A binder for this site on an archaeal isopentenyl-diphosphate Delta-isomerase faces a chemical problem: greasy and aromatic side chains lie among charged ones and exposed backbone. It has to cover the former without stranding the latter away from water and without a partner. The structures and binding effects described here all come from computation, and none has been measured.

Target sequence: MRCSLIIPVADGGKFLFSRRAKDKLPFPGTWVCAVGGKVEEGESFEDAARREMREEVGIEMPLRKVCSFEYNVEFNAVFTIFTTDAPLPNELKLDPSEVQYVKAFSLAEMKEMIKESPDDFAPTFRVALKEFEKNL

Starting binder: MSERVARAAERLVRVFERQMRKDRSYMRRLWSFLRRFGQAFRRGREVSREEFREFLREFGLDPEDFDLDPEERNEVIRYLFNFFFDYFWRR

Predicted structure:
């Protein structure tokens, strides 16, 4: 399985994350990358990232690849993480069946939150955040 | 993946996919077991024969039809995780 993840920049040296809908499986109500999804057959990681940005938040803008990593624990996937060079527009089109809200945090704030409440975070997101920080 | 593992995984997926379309509480129960199996994997612990049989009985399946060794059980469970994630990422 191949997946594209997007962690957009935000103001003040922060990044944008999303809180999954309370009833969205798997990992209901956890923090994740602001945008993400499966790479479909015939798509590149970049094409999927652009499509997911449009579908999930209604935004088209340039994306920059940060890193790729493998996840091989309870399932097998390759993830590629992207970011932006500018903050997203203020008006986002969110689907409440998918996302409760988005919010900006610094990486330091996010690491503190993981330390305080690790169960609020999907296991794959914790790995993704480590890889993202390492490769910025 | 062996022929035994492939047949077991495909049979389970057909059952789960059909029932998940009908019943949201079914989805939650399936996730409950998969989440516990995932925690076992992350701790380096095998899912036991008894745990896997409990899972099968919970979903109306005969455990005698799925007599798998530990490695075969792990492969089936990973297949079910991939199926479950693929099912929900299309939304």
């Amino acid at each position: 399985m191949r997946c594209s993840l997007i962690i957009p920049v935000a103001d003040g040296g922060k990044f944008l994350f999303s809180r999954r809908a309370k009833d969205k499986l798997p990992f209901p109500g956890t923090w994740v990358c602001a945008v993400g999804g499966k790479v479909e057959e015939g798509e590149s990681f970049e094409d999927a990232a652009r499509r997911e940005m449009r579908e999930e938040v209604g935004i088209e803008m340039p994306l920059r690849k940060v890193c790729s990593f493998e996840y091989n624990v309870e399932f097998n996937a390759v993830f590629t993480i992207f970011t932006t060079d500018a903050p997203l527009p203020n008006e986002l089109k969110l689907d409440p069946s998918e996302v409760q809200y988005v919010k900006a945090f610094s990486l330091a704030e996010m690491k503190e939150m993981i330390k305080e409440s690790p169960d609020d975070f999907a296991p794959t997101f914790r790995v993704a955040l480590k890889e993202f920080e390492k490769n910025l | 993946m062996s022929e035994r593992v492939a047949r077991a995984a495909e049979r389970l997926v057909r059952v789960f996919e059909r029932q998940m379309r009908k019943d949201r509480s079914y989805m939650r129960r399936l996730w409950s077991f998969l989440r516990r199996f995932g925690q076992a994997f992350r701790r380096g612990r095998e899912v036991s024969r008894e745990e896997f049989r409990e899972f099968l009985r919970e979903f109306g399946l005969d455990p005698e039809d799925f007599d798998l060794d530990p490695e075969e059980r792990n492969e089936v469970i990973r297949y079910l995780f991939n199926f479950f994630f693929d099912y929900f990422w299309r939304r």

The binder meets the target through helix 2, helix 4 and the tail that follows. Each trial mutates the baseline, the best binder so far, and is compared with it. Target residues are always identified as such; all others are the binder's.

## Trial 1

What happens with Phe41 to Met in helix 2, plus Asn82 to Tyr and Phe88 to Trp in helix 4?

Result: Predicted binding is about the same, and the baseline stays. The larger Trp88 keeps target Leu25 and reaches target Pro26, while Met41 keeps target Glu74 but loses target Val73. Tyr82 trades a hydrogen bond to the backbone of target Asn76 for packing against target Met1. Gains and losses may cancel.

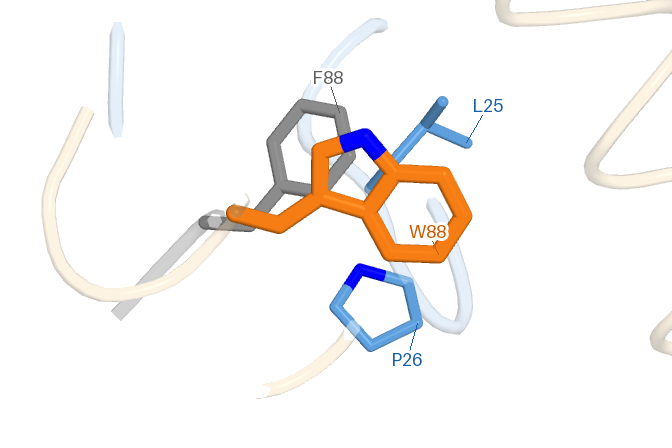
Phe88 to Trp beside target Leu25 and Pro26, with the old side chain gray, the new one orange and target residues blue. Dashes in these pictures mark polar contacts in a single prediction; only those that persist from model to model count as bonds in the text.

## Trial 2

How do Arg24 to Ile, Phe85 to Lys and Phe88 to Arg fare?

Result: Predicted binding is much weaker, with no reliable placement of the binder. In the baseline, Phe85 lies against target Met1, Pro26, Phe27 and Phe75, and Phe88 against target Leu25. Charges probably suit this greasy surface poorly. Ile24 also cannot make arginine's salt bridge to target Asp23.

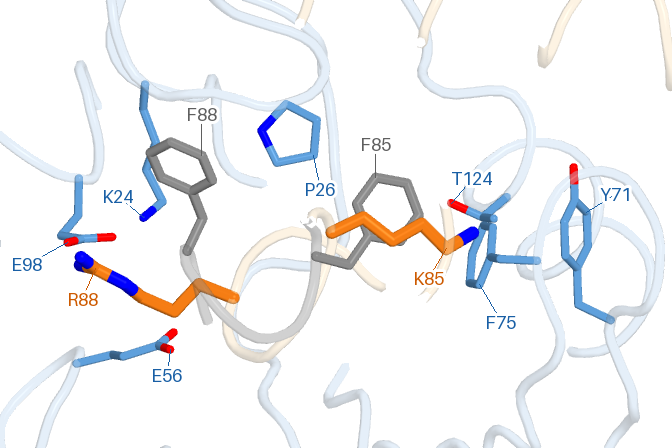
Phe85 to Lys and Phe88 to Arg, overlaid on the earlier pose near target Lys24, Pro26 and Phe75.

## Trial 3

What about Phe41 to Leu, Phe85 to Glu and Phe88 to Tyr?

Result: The set is rejected, as predicted binding is far weaker and the pose uncertain. Leu41 and Tyr88 retain nonpolar surface, but Glu85 puts a carboxylate where a ring met hydrophobic target residues. The cost of stripping its water is a plausible cause, though not an isolated one.

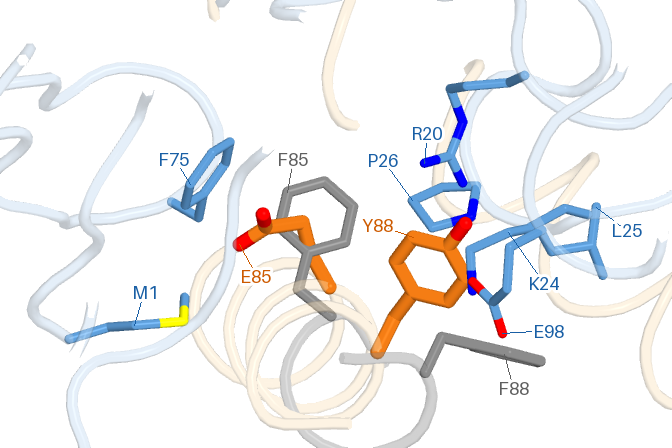
Phe85 to Glu and Phe88 to Tyr, superimposed on the earlier pose near target Met1, Leu25, Pro26 and Phe75.

## Trial 4

Within helix 4, what follows from Phe81 to Ala, Asn82 to Gln and Phe88 to Tyr?

Result: Predicted binding is much weaker, and no dependable complex emerges. Gln82 and Tyr88 resemble the residues they replace, whereas Ala81 removes a ring that rested on target Glu74. That lost bulk may matter most.

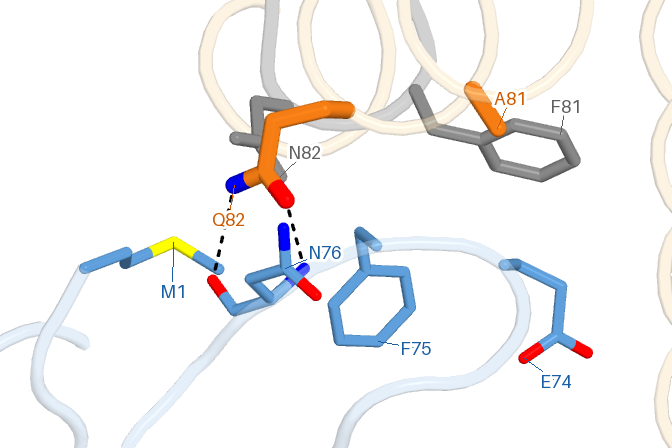
Phe81 to Ala and Asn82 to Gln near target Glu74, Phe75 and Asn76.

## Trial 5

Where do Phe41 to Val, Arg78 to Met and Phe84 to Pro lead?

Result: They make predicted binding far weaker and leave the binder's position unresolved. Pro84 removes a ring from target Leu25 and could distort helix 4, since proline lacks a backbone NH. Met78 cannot supply arginine's hydrogen bond to the backbone of target Val73, and Val41 has less reach.

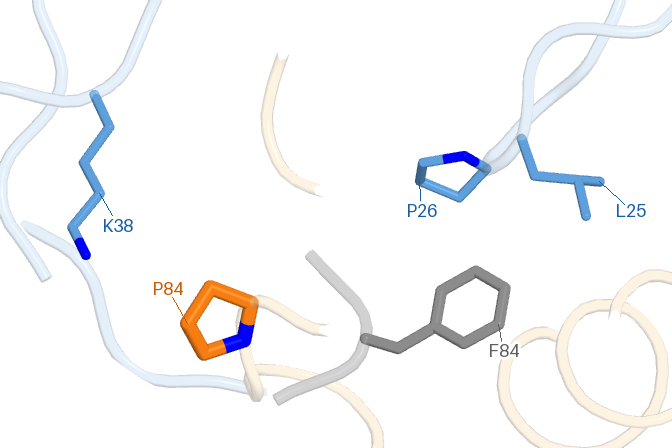
Phe84 to Pro, laid onto the earlier pose near target Leu25, Pro26 and Lys38.

## Trial 6

What is the effect of Arg78 to Leu, Phe84 to Tyr and, in the tail, Arg91 to Tyr?

Result: Again predicted binding is much weaker, without a trustworthy pose. Arg91 only grazed target Lys24 and Glu98, and Tyr84 keeps its ring. Suspicion falls on Leu78, whose side chain cannot hydrogen-bond to target Val73.

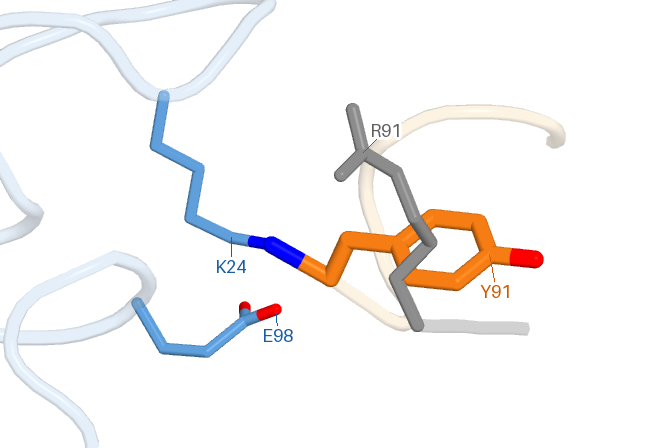
Arg91 to Tyr beside target Lys24 and Glu98.

## Trial 7

How does the binder respond to Trp31 to Met and Phe41 to Trp in helix 2, with Arg78 to Glu?

Result: Predicted binding becomes far weaker, and the docking is uncertain. Trp31 spanned target Leu25, Pro26, Phe27 and Pro28, which a slender methionine probably covers less well. Glu78 brings negative charge near target Glu74, and Trp41 adds bulk there too.

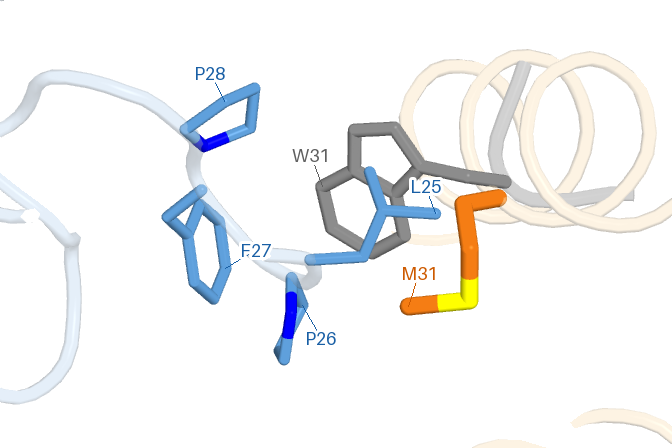
Trp31 to Met, overlaid on the earlier pose beside the target loop from Leu25 to Pro28.

## Trial 8

What if Arg42 to Ile, Arg78 to Ile and Arg90 to Thr are combined?

Result: Much weaker predicted binding follows, with no settled pose. Thr90 removes a positive charge close to target Lys38, which might help. However, the isoleucines can make neither Arg42's salt bridge to target Glu74 nor Arg78's hydrogen bond to target Val73.

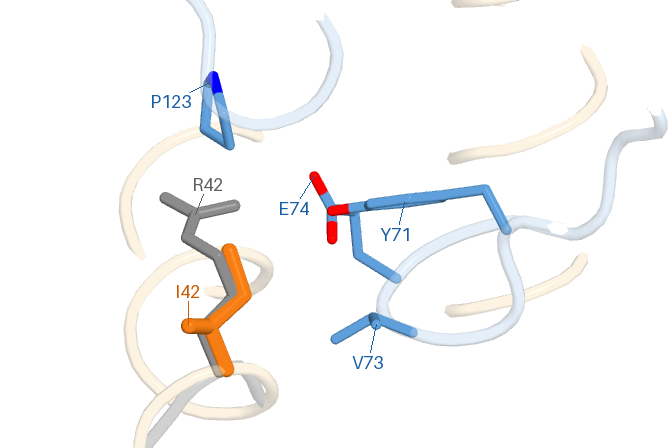
Arg42 to Ile, superimposed on the earlier pose near target Val73, Glu74 and Pro123.

## Trial 9

What do Met27 to Ile and Arg28 to Phe in helix 2 do alongside Phe85 to Trp?

Result: Predicted binding is essentially unchanged, so the baseline stands. Trp85 meets the same target residues as phenylalanine, suggesting room for a larger ring. Ile27 and Phe28 sit more fully against target Leu25, but Arg24 loses its bonds to target Asp23, perhaps offsetting that gain.

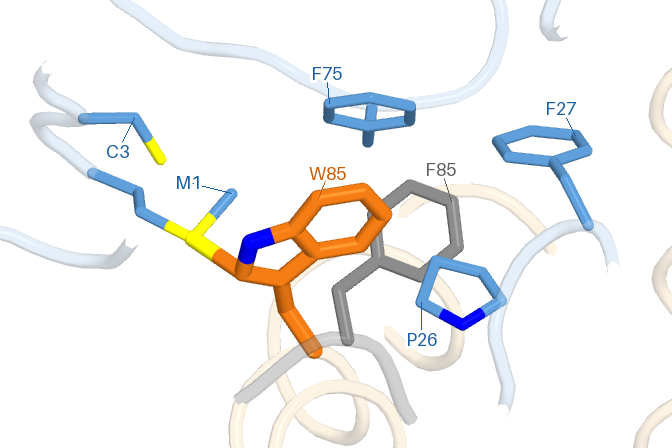
Phe85 to Trp among target Met1, Pro26, Phe27 and Phe75.

## Trial 10

How do Trp31 to Tyr, Phe81 to Asn and Asn82 to Tyr compare?

Result: Predicted binding is weaker, and the arrangement is in doubt. Tyr82 appeared in trial 1 without a net penalty. That points tentatively to the smaller ring at 31, facing the target's Leu25 loop, or to the polar Asn81 replacing a ring on target Glu74.

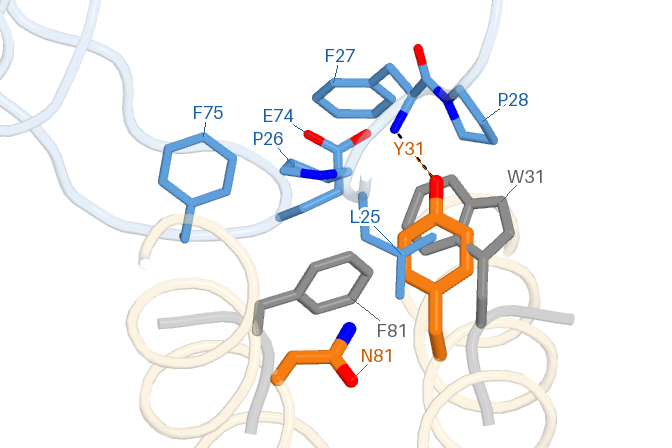
Trp31 to Tyr and Phe81 to Asn near target Leu25 to Pro28, Glu74 and Phe75.

## Trial 11

What comes of Arg78 to Lys, Asn82 to Asp and Phe85 to Leu, all in helix 4?

Result: Despite the similar side chains, predicted binding is far weaker and no pose is convincing. Lys78 may not reproduce arginine's hydrogen-bond geometry at target Val73. Asp82 loses the amide that could donate to the backbone of target Asn76. Leu85 remains hydrophobic, and its share is unknown.

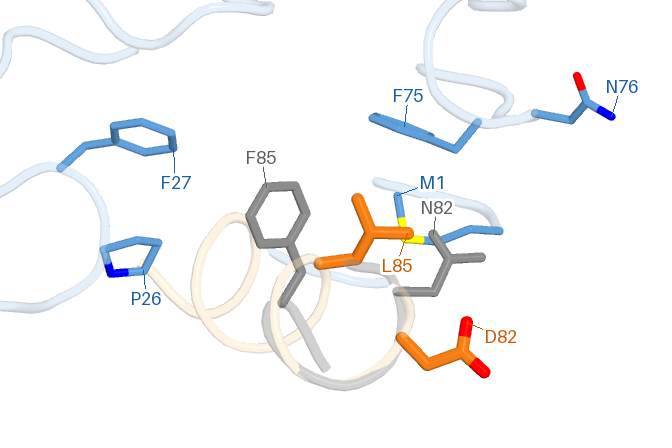
Asn82 to Asp and Phe85 to Leu near target Met1, Phe75 and Asn76.

## Trial 12

What happens with Val5 to Ala in helix 1, Phe85 to Val and Phe88 to Tyr?

Result: Predicted binding is much stronger, and this becomes the baseline. Ala5 has no steady target contact, and Tyr88 stays on target Leu25. The compact Val85 keeps target Met1 and Phe75, while Phe81 gains target Phe27 and Phe75. The tail shifts too, ending Arg90's close approach to target Lys38.

This repacking may explain the gain, but smallness at 85 is no general rule: the set containing leucine lost ground, while the one containing tryptophan held level. Tyr88 also appeared in trials 3 and 4, so it is no guarantee on its own.

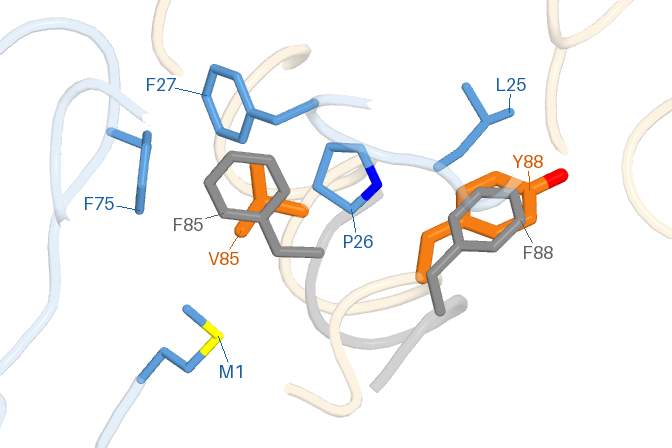
Phe85 to Val and Phe88 to Tyr near target Met1, Leu25, Phe27 and Phe75.

## Trial 13

How do Phe41 to Asn, Phe84 to Met and Tyr88 to Arg fare?

Result: They give much weaker predicted binding and no credible placement. Phe41 covered target Val73 and Glu74, Phe84 target Leu25 and Pro26, and Tyr88 target Leu25. Losing these rings together probably costs too much packing. As in trial 2, Arg88 replaces a ring on a hydrophobic loop with a charge.

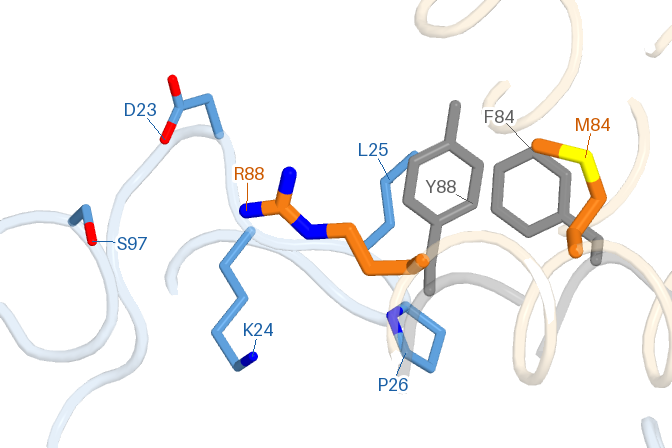
Phe84 to Met and Tyr88 to Arg near target Lys24, Leu25 and Pro26.

## Trial 14

What about Arg28 to Met and Arg35 to Asp in helix 2, with Asn82 to Gln?

Result: Predicted binding is stronger, and all three are carried forward. Position 28 moves from target Asp23 to target Leu25, a natural partner for methionine. Gln82 retains the hydrogen bond to the backbone of target Asn76, while Asp35 only brushes target Phe27. The gain comes despite Asp86 losing its salt bridge to target Lys38, and no single mutation can be credited.

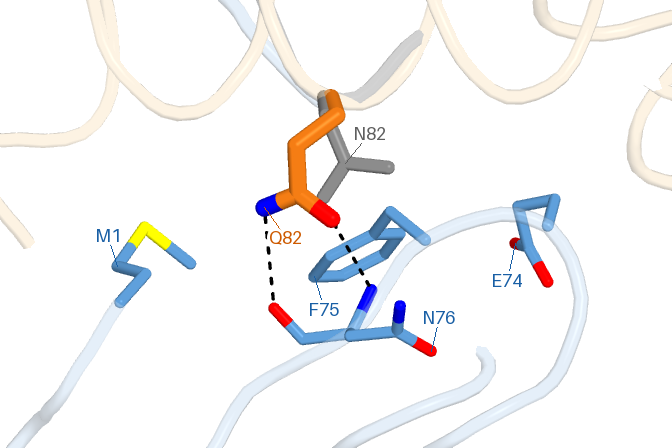
Asn82 to Gln beside target Phe75 and Asn76.

## Trial 15

Where do Met28 to Leu, Arg42 to Lys and Phe81 to His lead?

Result: The baseline stays, since predicted binding is far weaker. Leu28 still meets target Leu25, and Lys42 keeps the salt bridge to target Glu74, though it packs less against that residue. The smaller, more polar His81 loses target Phe27 and Phe75, making lost aromatic packing a likely contributor.

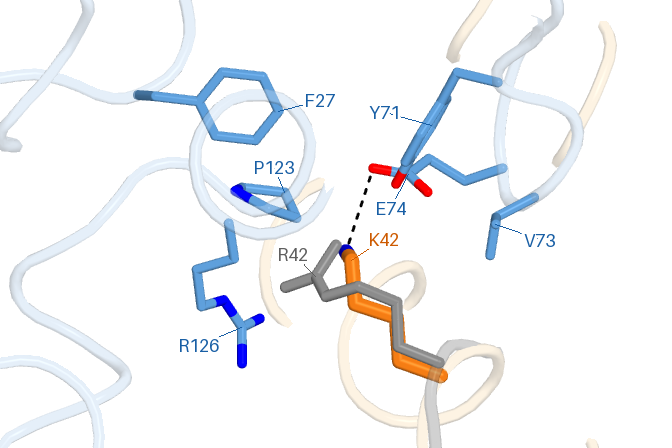
Arg42 to Lys near target Glu74, Pro123 and Arg126.

## Trial 16

What follows from Arg42 to Phe, Asp86 to Met and, in the tail, Trp89 to Glu?

Result: This combination makes predicted binding weaker. Phe42 meets target Val73, Pro123 and Val127 but forfeits the salt bridge to target Glu74. Met86 loses a backbone hydrogen bond with target Lys38. Trp89, which by now covers target Met1, Pro26, Phe27, Phe75 and Thr124, gives way to a glutamate resting against target Lys38. The new contacts apparently cannot repay these losses.

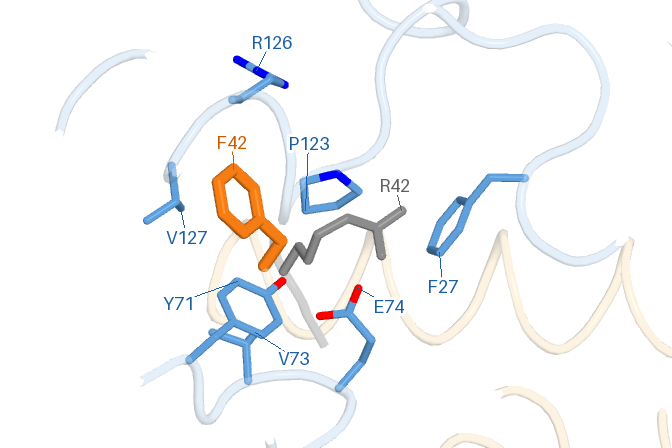
Arg42 to Phe near target Val73, Glu74, Pro123 and Val127.

## Trial 17

What do Glu17 to Arg in helix 1, Met27 to Ala in helix 2 and Glu64 to Arg in a loop do?

Result: Predicted binding is stronger, giving a new baseline. Neither new arginine steadily touches the target, and position 27 only skims target Leu25 before and after, so their contacts do not explain the gain. The effect may be indirect: Arg24 gains target Leu25, Arg90 forms a backbone-to-backbone hydrogen bond with target Lys38, and Arg91 forms a salt bridge with target Glu98.

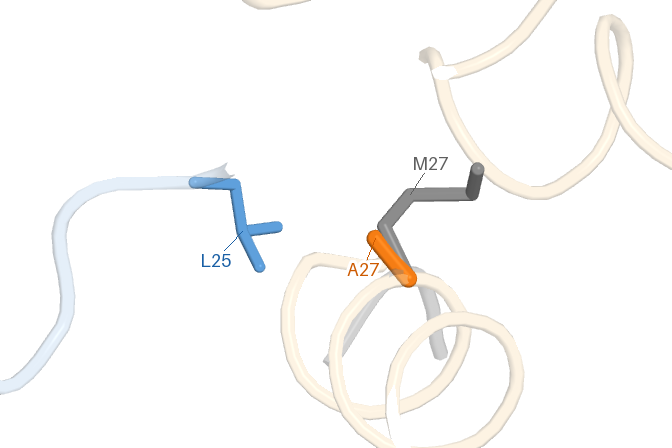
Met27 to Ala beside target Leu25.

## Trial 18

How does the binder respond to Phe41 to Asn, Arg78 to Tyr and Phe81 to Val?

Result: Predicted binding is weaker, and the set is dropped. Asn41 still touches target Glu74. Tyr78 exchanges the hydrogen bond to target Val73 for bonds to target Asn72 and the backbone of target Asn76. Val81 no longer reaches target Phe27. Tyrosine's new contacts may not make up for the lost rings and positive charge.

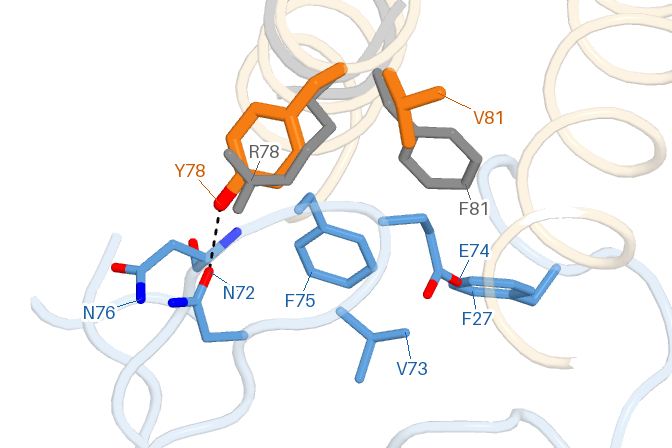
Arg78 to Tyr and Phe81 to Val near target Phe27 and Asn72 to Asn76.

## The resulting design

The best design comes from trial 17 and also carries the mutations of trials 12 and 14. Its modelled interface is confident, and its predicted binding is much stronger than at the start.

Final binder: MSERAARAAERLVRVFRRQMRKDRSYAMRLWSFLDRFGQAFRRGREVSREEFREFLREFGLDPRDFDLDPEERNEVIRYLFQFFVDYYWRR

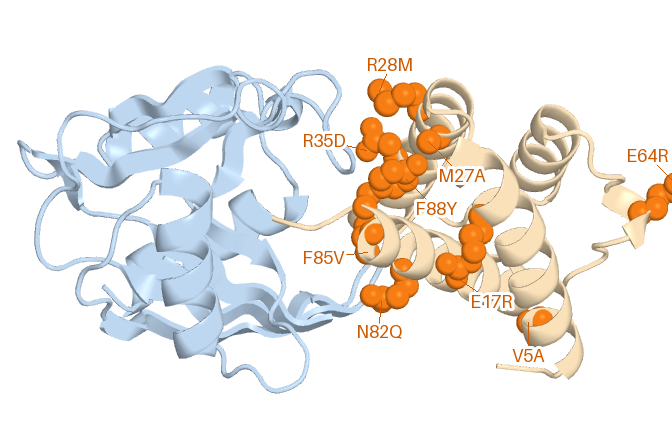
The final complex, with the target pale blue, the binder pale orange and side chains that differ from the start as orange spheres.

## What this target wants

Because mutations came in groups, preferences at single positions remain inferences. The predictions favor hydrophobic cover for the target loop from Leu25 to Pro28 and for target Met1 and Phe75. Aromatic Trp31, Phe81, Phe84, Tyr88 and Trp89 supply it, joined by Met28 and a compact Val85.

Along target Val73 to Asn76, they favor Phe41 for packing, Arg42 for a salt bridge, and Arg78 and an amide at 82 for hydrogen bonds to the target backbone. In the tail, the best model pairs the Arg90 backbone with target Lys38 and Arg91 with target Glu98.

The predictions argue against charges at 85, 88 or 89, proline within helix 4, and small or polar residues at 81. Every set that replaces Trp31, Arg42 or Arg78 gives weaker predicted binding, even when the substitute is chemically similar.